Side-chain requirements of a minibinder against a bacterial nitroreductase domain

The site considered here posed a problem of mixed chemistry. A short loop and the helices around it presented methionine, proline and isoleucine side chains, which favour burial, close beside glutamate, glutamine and lysine, which are costly to remove from water. A binder had to cover the first group while accommodating the second. The target was a bacterial nitroreductase domain-containing protein, and the binder was a minibinder of 66 residues. All structures and binding effects described here were computed, not measured, and may be mistaken.

Target sequence: MGRRVHYSQAYIAELIQAAVRSCPSAFNSQSARIVILFGDSHNKFWEIVKEVKCQEMPAQIFEGIGIKIDQCAAAFGTVLFYEDQTIIQQLQKKMPMSAEDFPVWSEQTSGMAQFAVWTALADSGLGASLQHYNPMVDQAVAAHFKIDENWLLRAQLCFGSIEQPAEARPDPNFQDRFRIFT

Starting binder sequence: GALARMTDAELVKYMRDLLKEYKARKAASKTGRTPEIIRLRFILHAAAEYFRSVGMDDEAEEFASV

A model of the two together, with the target as the first chain:
Amino acid sequence: MGRRVHYSQAYIAELIQAAVRSCPSAFNSQSARIVILFGDSHNKFWEIVKEVKCQEMPAQIFEGIGIKIDQCAAAFGTVLFYEDQTIIQQLQKKMPMSAEDFPVWSEQTSGMAQFAVWTALADSGLGASLQHYNPMVDQAVAAHFKIDENWLLRAQLCFGSIEQPAEARPDPNFQDRFRIFT
Amino acid sequence: GALARMTDAELVKYMRDLLKEYKARKAASKTGRTPEIIRLRFILHAAAEYFRSVGMDDEAEEFASV
């Protein structure tokens, strides 16, 4: 993914916000919290990831991981997906019989927001790549961007221009994944 | 910061020390998911990918098995 993007940052931000606004959530909690990074903030985020991931790692091992991080940094922007833990805890208090379910439902809610944003970007002809550098990066990212301590980082989606077409994916066992009852 | 580059022989020894530490922390931990355990597992799997890339498949498997 690259930076040959013909949309403004404002247009892309509105596109992402619209996708999240339309997204369902468990108990209509609207627990998803979205941070959109462009330009220097996007670059700084990936610098933090690289610094955190390289700690106490021999340089030759880090070189491979560093290449993957540099590919994300070469994109146009990054979306950070958080779940507001204050809302989740409030629901656990209101419905204590389901207390152990709310963290699972929160992960599902975040997954729906991630998919909605990824799909909206794809419909505009942008490529995206979903990353999970959490939980190792959470503290450093929160310190730099002044993220609320009650926000739990779930995923990072870098996006930009499609520089190489995706290869076709084989699906030899497609029929085995479905059962249909009438 | 990253640690300085090592020879592959030095790296194998370093990674075996980390594997020993990982196993000790795993055995002592009730949850198996402390920050140190998560970090060591990440480093061990990254080392496995490196050794695979340089054709040291036996060493790669040694560190991938965690």

In the starting model, the binder's N-terminal loop lay along the target loop, with binder Leu3 forming backbone hydrogen bonds to target Met57 and Ala59. Binder helix 1 faced target Pro58, Gln60 and Ile61, while helix 2 reached across Met57, Ile61, Ile65 and Met136. At each step a script edited the best design so far, termed the incumbent, and the variant was compared with it.

1. Ala4Gly and Arg5Asn, made together in the binder's N-terminal loop, gave a design that ranked lower. Ala4 had only grazed target Pro58, Ala59 and Gln60, whereas Arg5 had lain against Gln60 and formed a salt bridge with Glu63. The variant could not be placed on the target with confidence. Glycine may have loosened the loop, and asparagine lacks the reach and charge of arginine, but the two effects could not be separated. The starting design remained the incumbent.

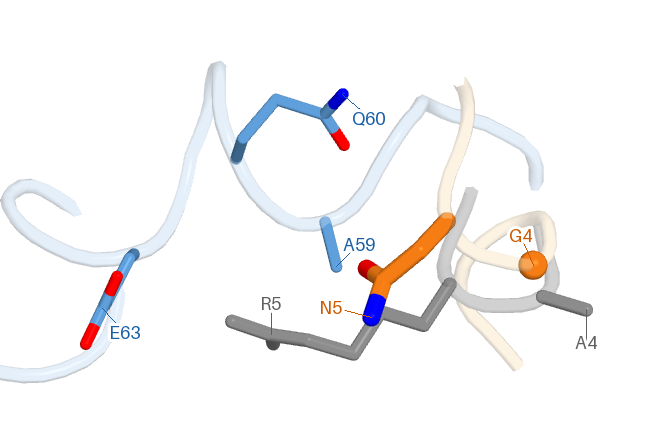
Ala4Gly and Arg5Asn near target Ala59, Gln60 and Glu63, with old side chains in gray, new ones in orange and target residues in blue. The close-ups each come from a single predicted structure, whose polar contacts are dashed; the text counts only contacts that most of the models share.

2. Arg39Tyr, in helix 2, was predicted to be harmless, though no improvement. The arginine had formed a salt bridge with target Glu56 and a hydrogen bond to the backbone of Gln55, besides resting on Glu56 and Met136. Tyrosine gave up the polar interactions and settled against Met57 and Met136, while binder Ala2 gained contact with target Phe62. Methionine packs well against aromatic rings, which may have offset the loss. Arg39 was retained.

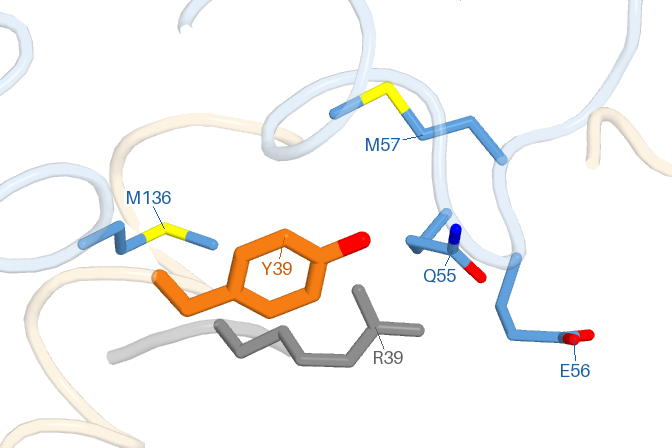
Arg39Tyr with target Gln55, Glu56, Met57 and Met136.

3. With Tyr50Val, further along helix 2, the rank was essentially unchanged. The tyrosine had covered target Gln60 and Ile61; the smaller valine reached only Ile61. Elsewhere, binder Ala2, Met6 and Phe42 picked up contacts with target Phe62, Pro58 and Tyr133, respectively. The ring therefore appeared dispensable, but the edit was not adopted.

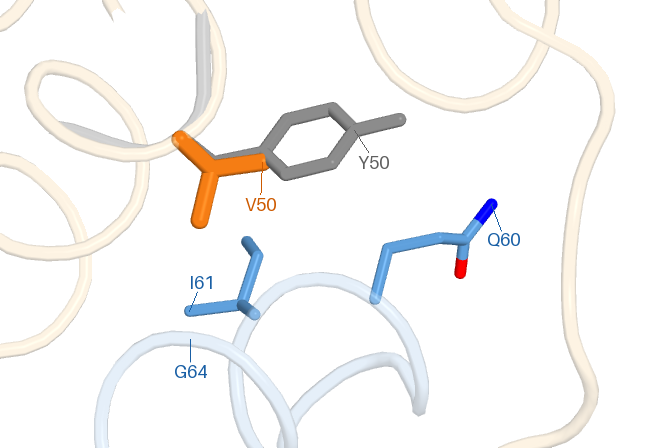
Tyr50Val with target Gln60, Ile61 and Gly64, the old binder laid onto the new pose.

4. The binder carrying Arg5Ile alone was predicted to bind worse. Isoleucine could not replace the loop arginine's salt bridge to target Glu63, and it merely brushed Ala59 and Gln60. Binder Met15 also lost contact with target Ile61, and Ile43 with Met57. Together with step 1, this suggested that a long, positively charged side chain suited this polar edge better than a shorter, neutral one. Arg5 stayed.

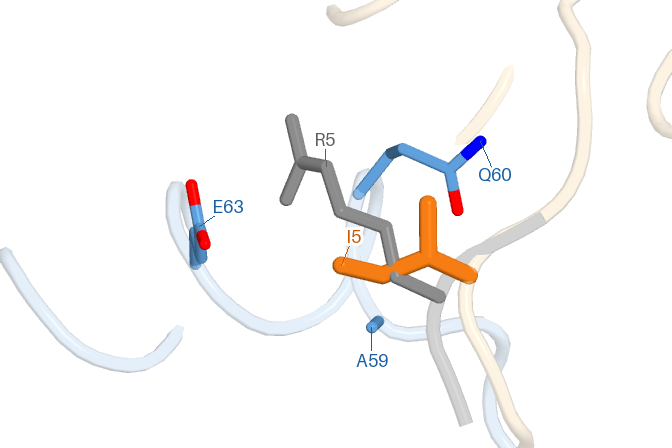
Arg5Ile with target Ala59, Gln60 and Glu63.

5. Tyr50His left the design about as likely to bind, by the model. Histidine lay against target Gln60 and Ile61 as tyrosine had, although binder Leu11 no longer touched Gln60. Since both a small aliphatic group and a more polar ring had been tolerated, position 50 seemed undemanding. The incumbent kept its tyrosine.

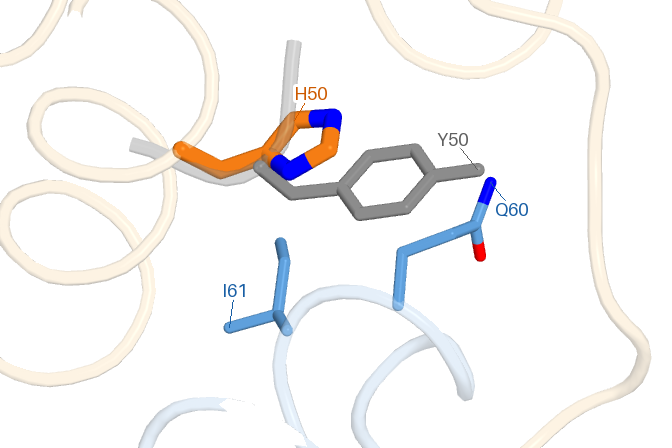
Tyr50His with target Gln60 and Ile61.

6. Ala46Glu, in helix 2, was predicted to be neutral. Glutamate preserved the alanine's contact with target Ile65 and added a salt bridge to Lys68. An ion pair near the surface often barely repays the cost of desolvating and ordering its partners, which may be why this one brought no gain. The edit was not carried forward.

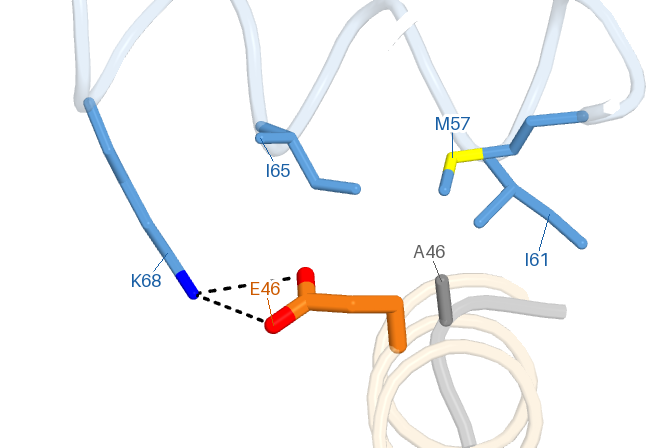
Ala46Glu with target Met57, Ile61, Ile65 and Lys68.

7. After Ala47Val, at the next position in helix 2, the modelled interface deteriorated. Valine touched target Ile61, just as alanine had, but binder Met15 lost its own contact with that residue. The branched side chain probably crowded the space around Ile61, and valine is also less suited to a helix than alanine. Ala47 was kept.

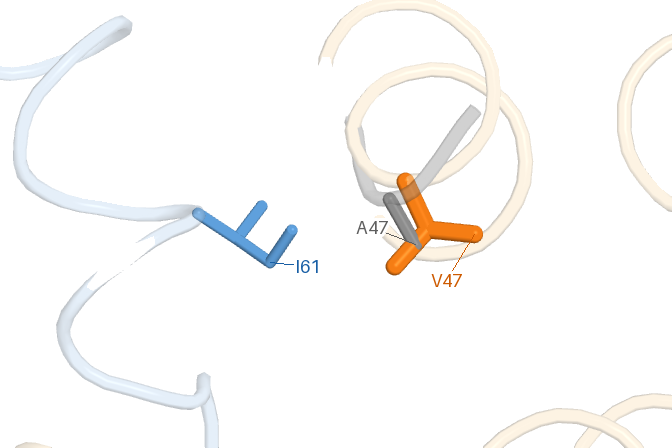
Ala47Val with target Ile61.

8. Leu3Lys, in the N-terminal loop, ranked level with the incumbent. Leucine had packed against target Glu56, Met57 and Pro58, whereas lysine lay against Glu56 only, and binder Ile43 lost contact with Met57. The backbone hydrogen bonds from position 3 to target Met57 and Ala59 survived, which suggested that the main chain mattered more here than the side chain. Leu3 remained in place.

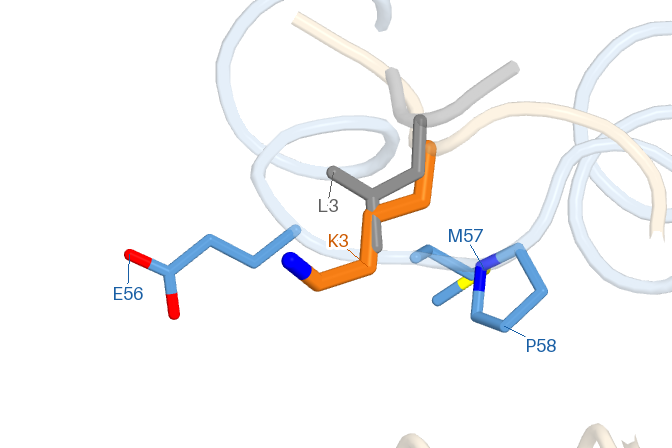
Leu3Lys with target Glu56, Met57 and Pro58.

9. Leu11Ala, in helix 1, made the design far more likely to bind, by the model. Leucine had touched target Pro58, Gln60 and Ile61, and alanine touched only Pro58. Around it, however, the interface shifted: binder Ala2 gained contact with target Ala59, Met6 with Pro58 and Phe42 with Tyr133, while Gly1 lost a backbone hydrogen bond to Glu56. The Met6 and Phe42 contacts had also appeared in step 3 without benefit, so they were unlikely to be the whole explanation. A plausible inference was that leucine had been too bulky, and that its removal let the binder seat more comfortably. This variant became the incumbent.

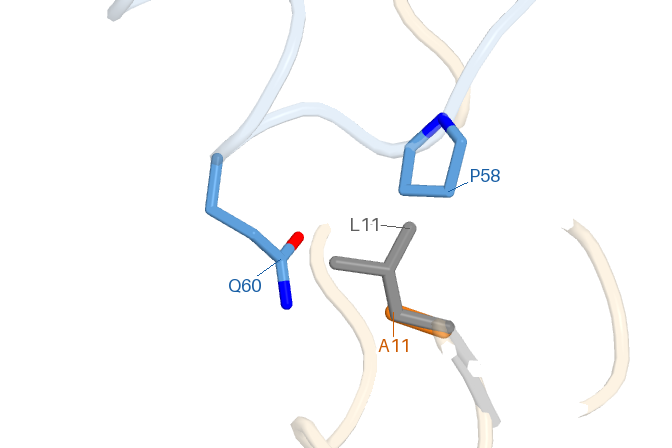
Leu11Ala with target Pro58 and Gln60, the old binder laid onto the new pose.

10. Ala2Pro in the loop and Asp8Asn in helix 1 were together predicted to be helpful. In the incumbent, Ala2 had rested on target Ala59 and Phe62; proline rested on Cys54 and Ala59. Asp8 had formed a hydrogen bond with target Gln60, while asparagine made no persistent contact. Proline may have stiffened the loop in a useful shape, or removing a negative charge may have suited a site bearing several glutamates. Neither edit was tested alone, and both passed into the new incumbent.

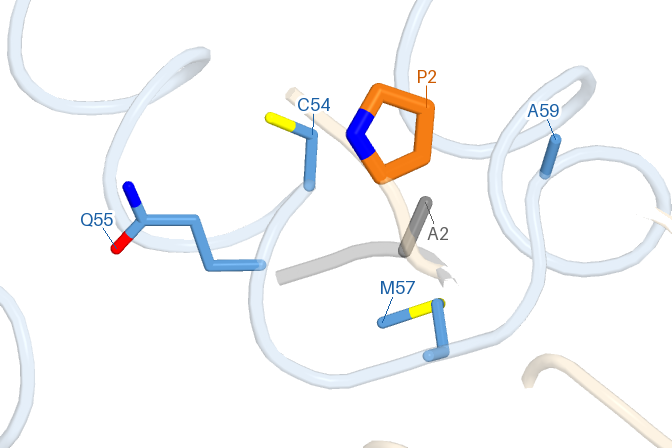
Ala2Pro with target Cys54, Gln55, Met57 and Ala59, the old binder laid onto the new pose.

11. The Met15Trp variant, altered in helix 1, was predicted to bind far worse. Methionine had packed against target Ile61, and with tryptophan no reliable binding pose emerged. A slender, flexible chain can adapt to a confined space in a way that a rigid indole cannot, so crowding near Ile61 was a likely cause, as in step 7. The edit was discarded.

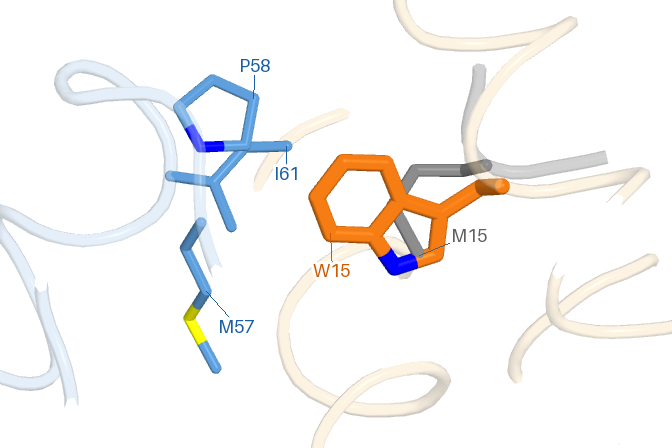
Met15Trp with target Met57, Pro58 and Ile61.

12. Met6His, in the N-terminal loop, ranked far lower. Met6 had lain on target Pro58 while its backbone formed a hydrogen bond with Gln60. The histidine variant had no trustworthy placement, so its contacts could not be read. Its polar, less adaptable ring was presumably a poor partner for the nonpolar face of proline. Met6 was retained.

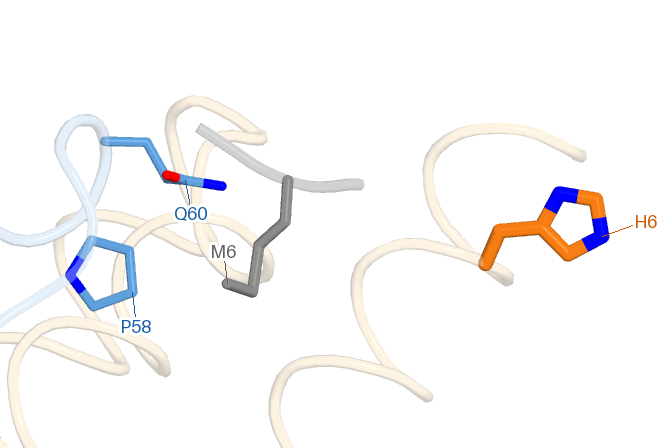
Met6His with target Pro58 and Gln60, the variant laid onto the earlier design's pose.

13. Tyr14Arg, in helix 1, was predicted to be very harmful. The tyrosine had packed against target Pro58, a pairing in which proline's ring hydrogens can interact favourably with an aromatic face. With arginine, the position of the binder became uncertain. Although target Glu56 was nearby, a flexible cation apparently could not substitute for the ring. The incumbent was unchanged.

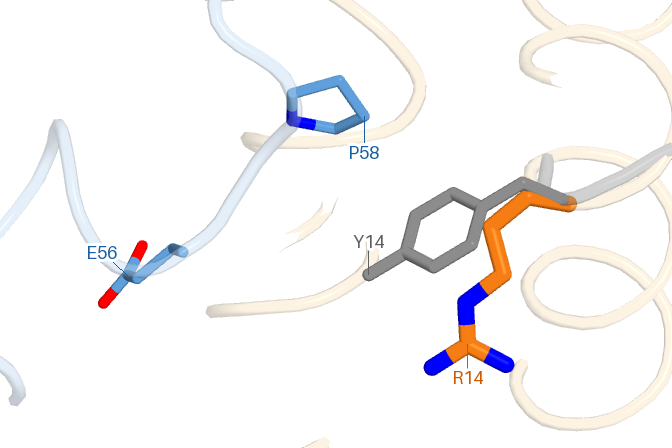
Tyr14Arg with target Glu56 and Pro58, the variant laid onto the earlier design's pose.

14. The modelled interface improved with Glu49Arg, a charge reversal in helix 2. Glutamate had formed a salt bridge with target Lys68, whereas arginine only skimmed Ile65, and binder Ala46 lost its contact with Ile65. These contacts did not explain the gain. A less negative binder may have better complemented the site's glutamates, but this remained conjecture. The variant replaced the incumbent.

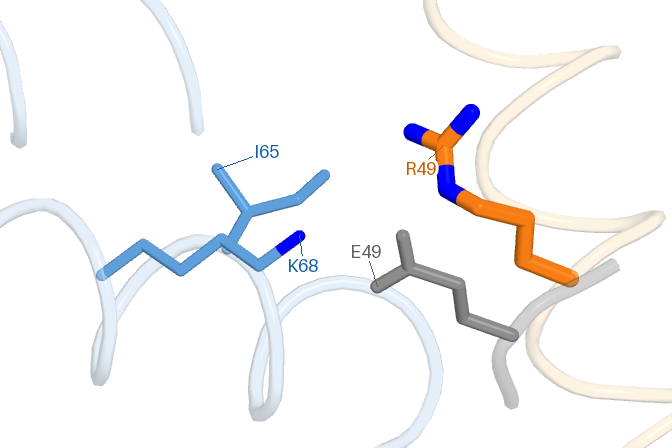
Glu49Arg with target Ile65 and Lys68.

15. Ala46Val, in helix 2, produced no appreciable change in rank. Alanine by then touched only target Met57, and valine extended this to Ile61 and Ile65. At the same time, binder Phe42 lost contact with target Ile65, and Leu3 with Pro58. Packing seemed to have been redistributed with no net benefit, and Ala46 was kept.

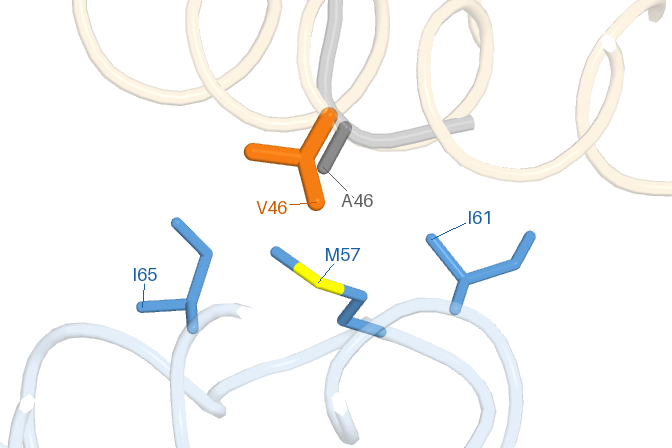
Ala46Val with target Met57, Ile61 and Ile65.

The best design overall was therefore that of step 14, which carried Ala2Pro, Asp8Asn, Leu11Ala and Glu49Arg. It ranked far higher than the starting design, and its interface was predicted with confidence.

Final binder sequence: GPLARMTNAEAVKYMRDLLKEYKARKAASKTGRTPEIIRLRFILHAAARYFRSVGMDDEAEEFASV

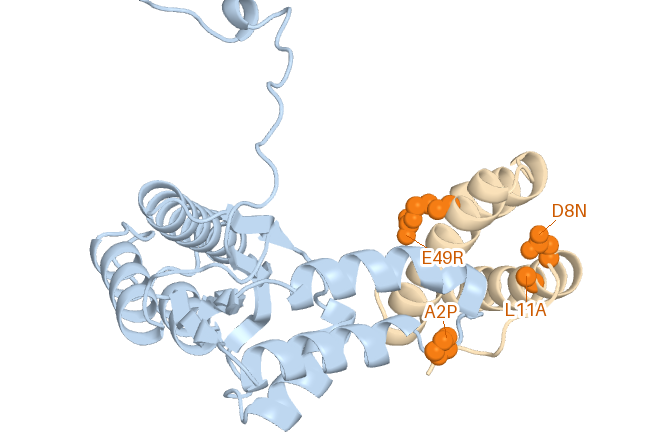
The whole final complex, with the target in pale blue, the binder in pale orange and the side chains that differ from the start as orange spheres.

Taken together, the predictions favoured a close, uncrowded fit around target Pro58 and Ile61. On the binder, this meant a flexible nonpolar side chain at position 6 and an aromatic ring at 14 against Pro58, an adaptable methionine at 15 against Ile61, and small residues at 11 and 47. The N-terminal loop supplied backbone hydrogen bonds from positions 3 and 6, with Pro2 and Asn8 favoured as a pair. Arginine was preferred at position 5, although in the final model it lay on target Gln60 without the salt bridge to Glu63. Binder Ile38, Phe42 and Ile43 between them covered target Met57, Ile65, Pro135 and Met136 in that model, but were never varied.

Positions 3, 39, 46 and 50 tolerated the replacements tried. The predictions gave no reason to pursue a salt bridge with target Lys68, and they preferred arginine to glutamate at binder position 49. They argued chiefly against added bulk at positions 11, 15 and 47, and against polar or charged replacements for the side chains covering target Pro58 from positions 6 and 14.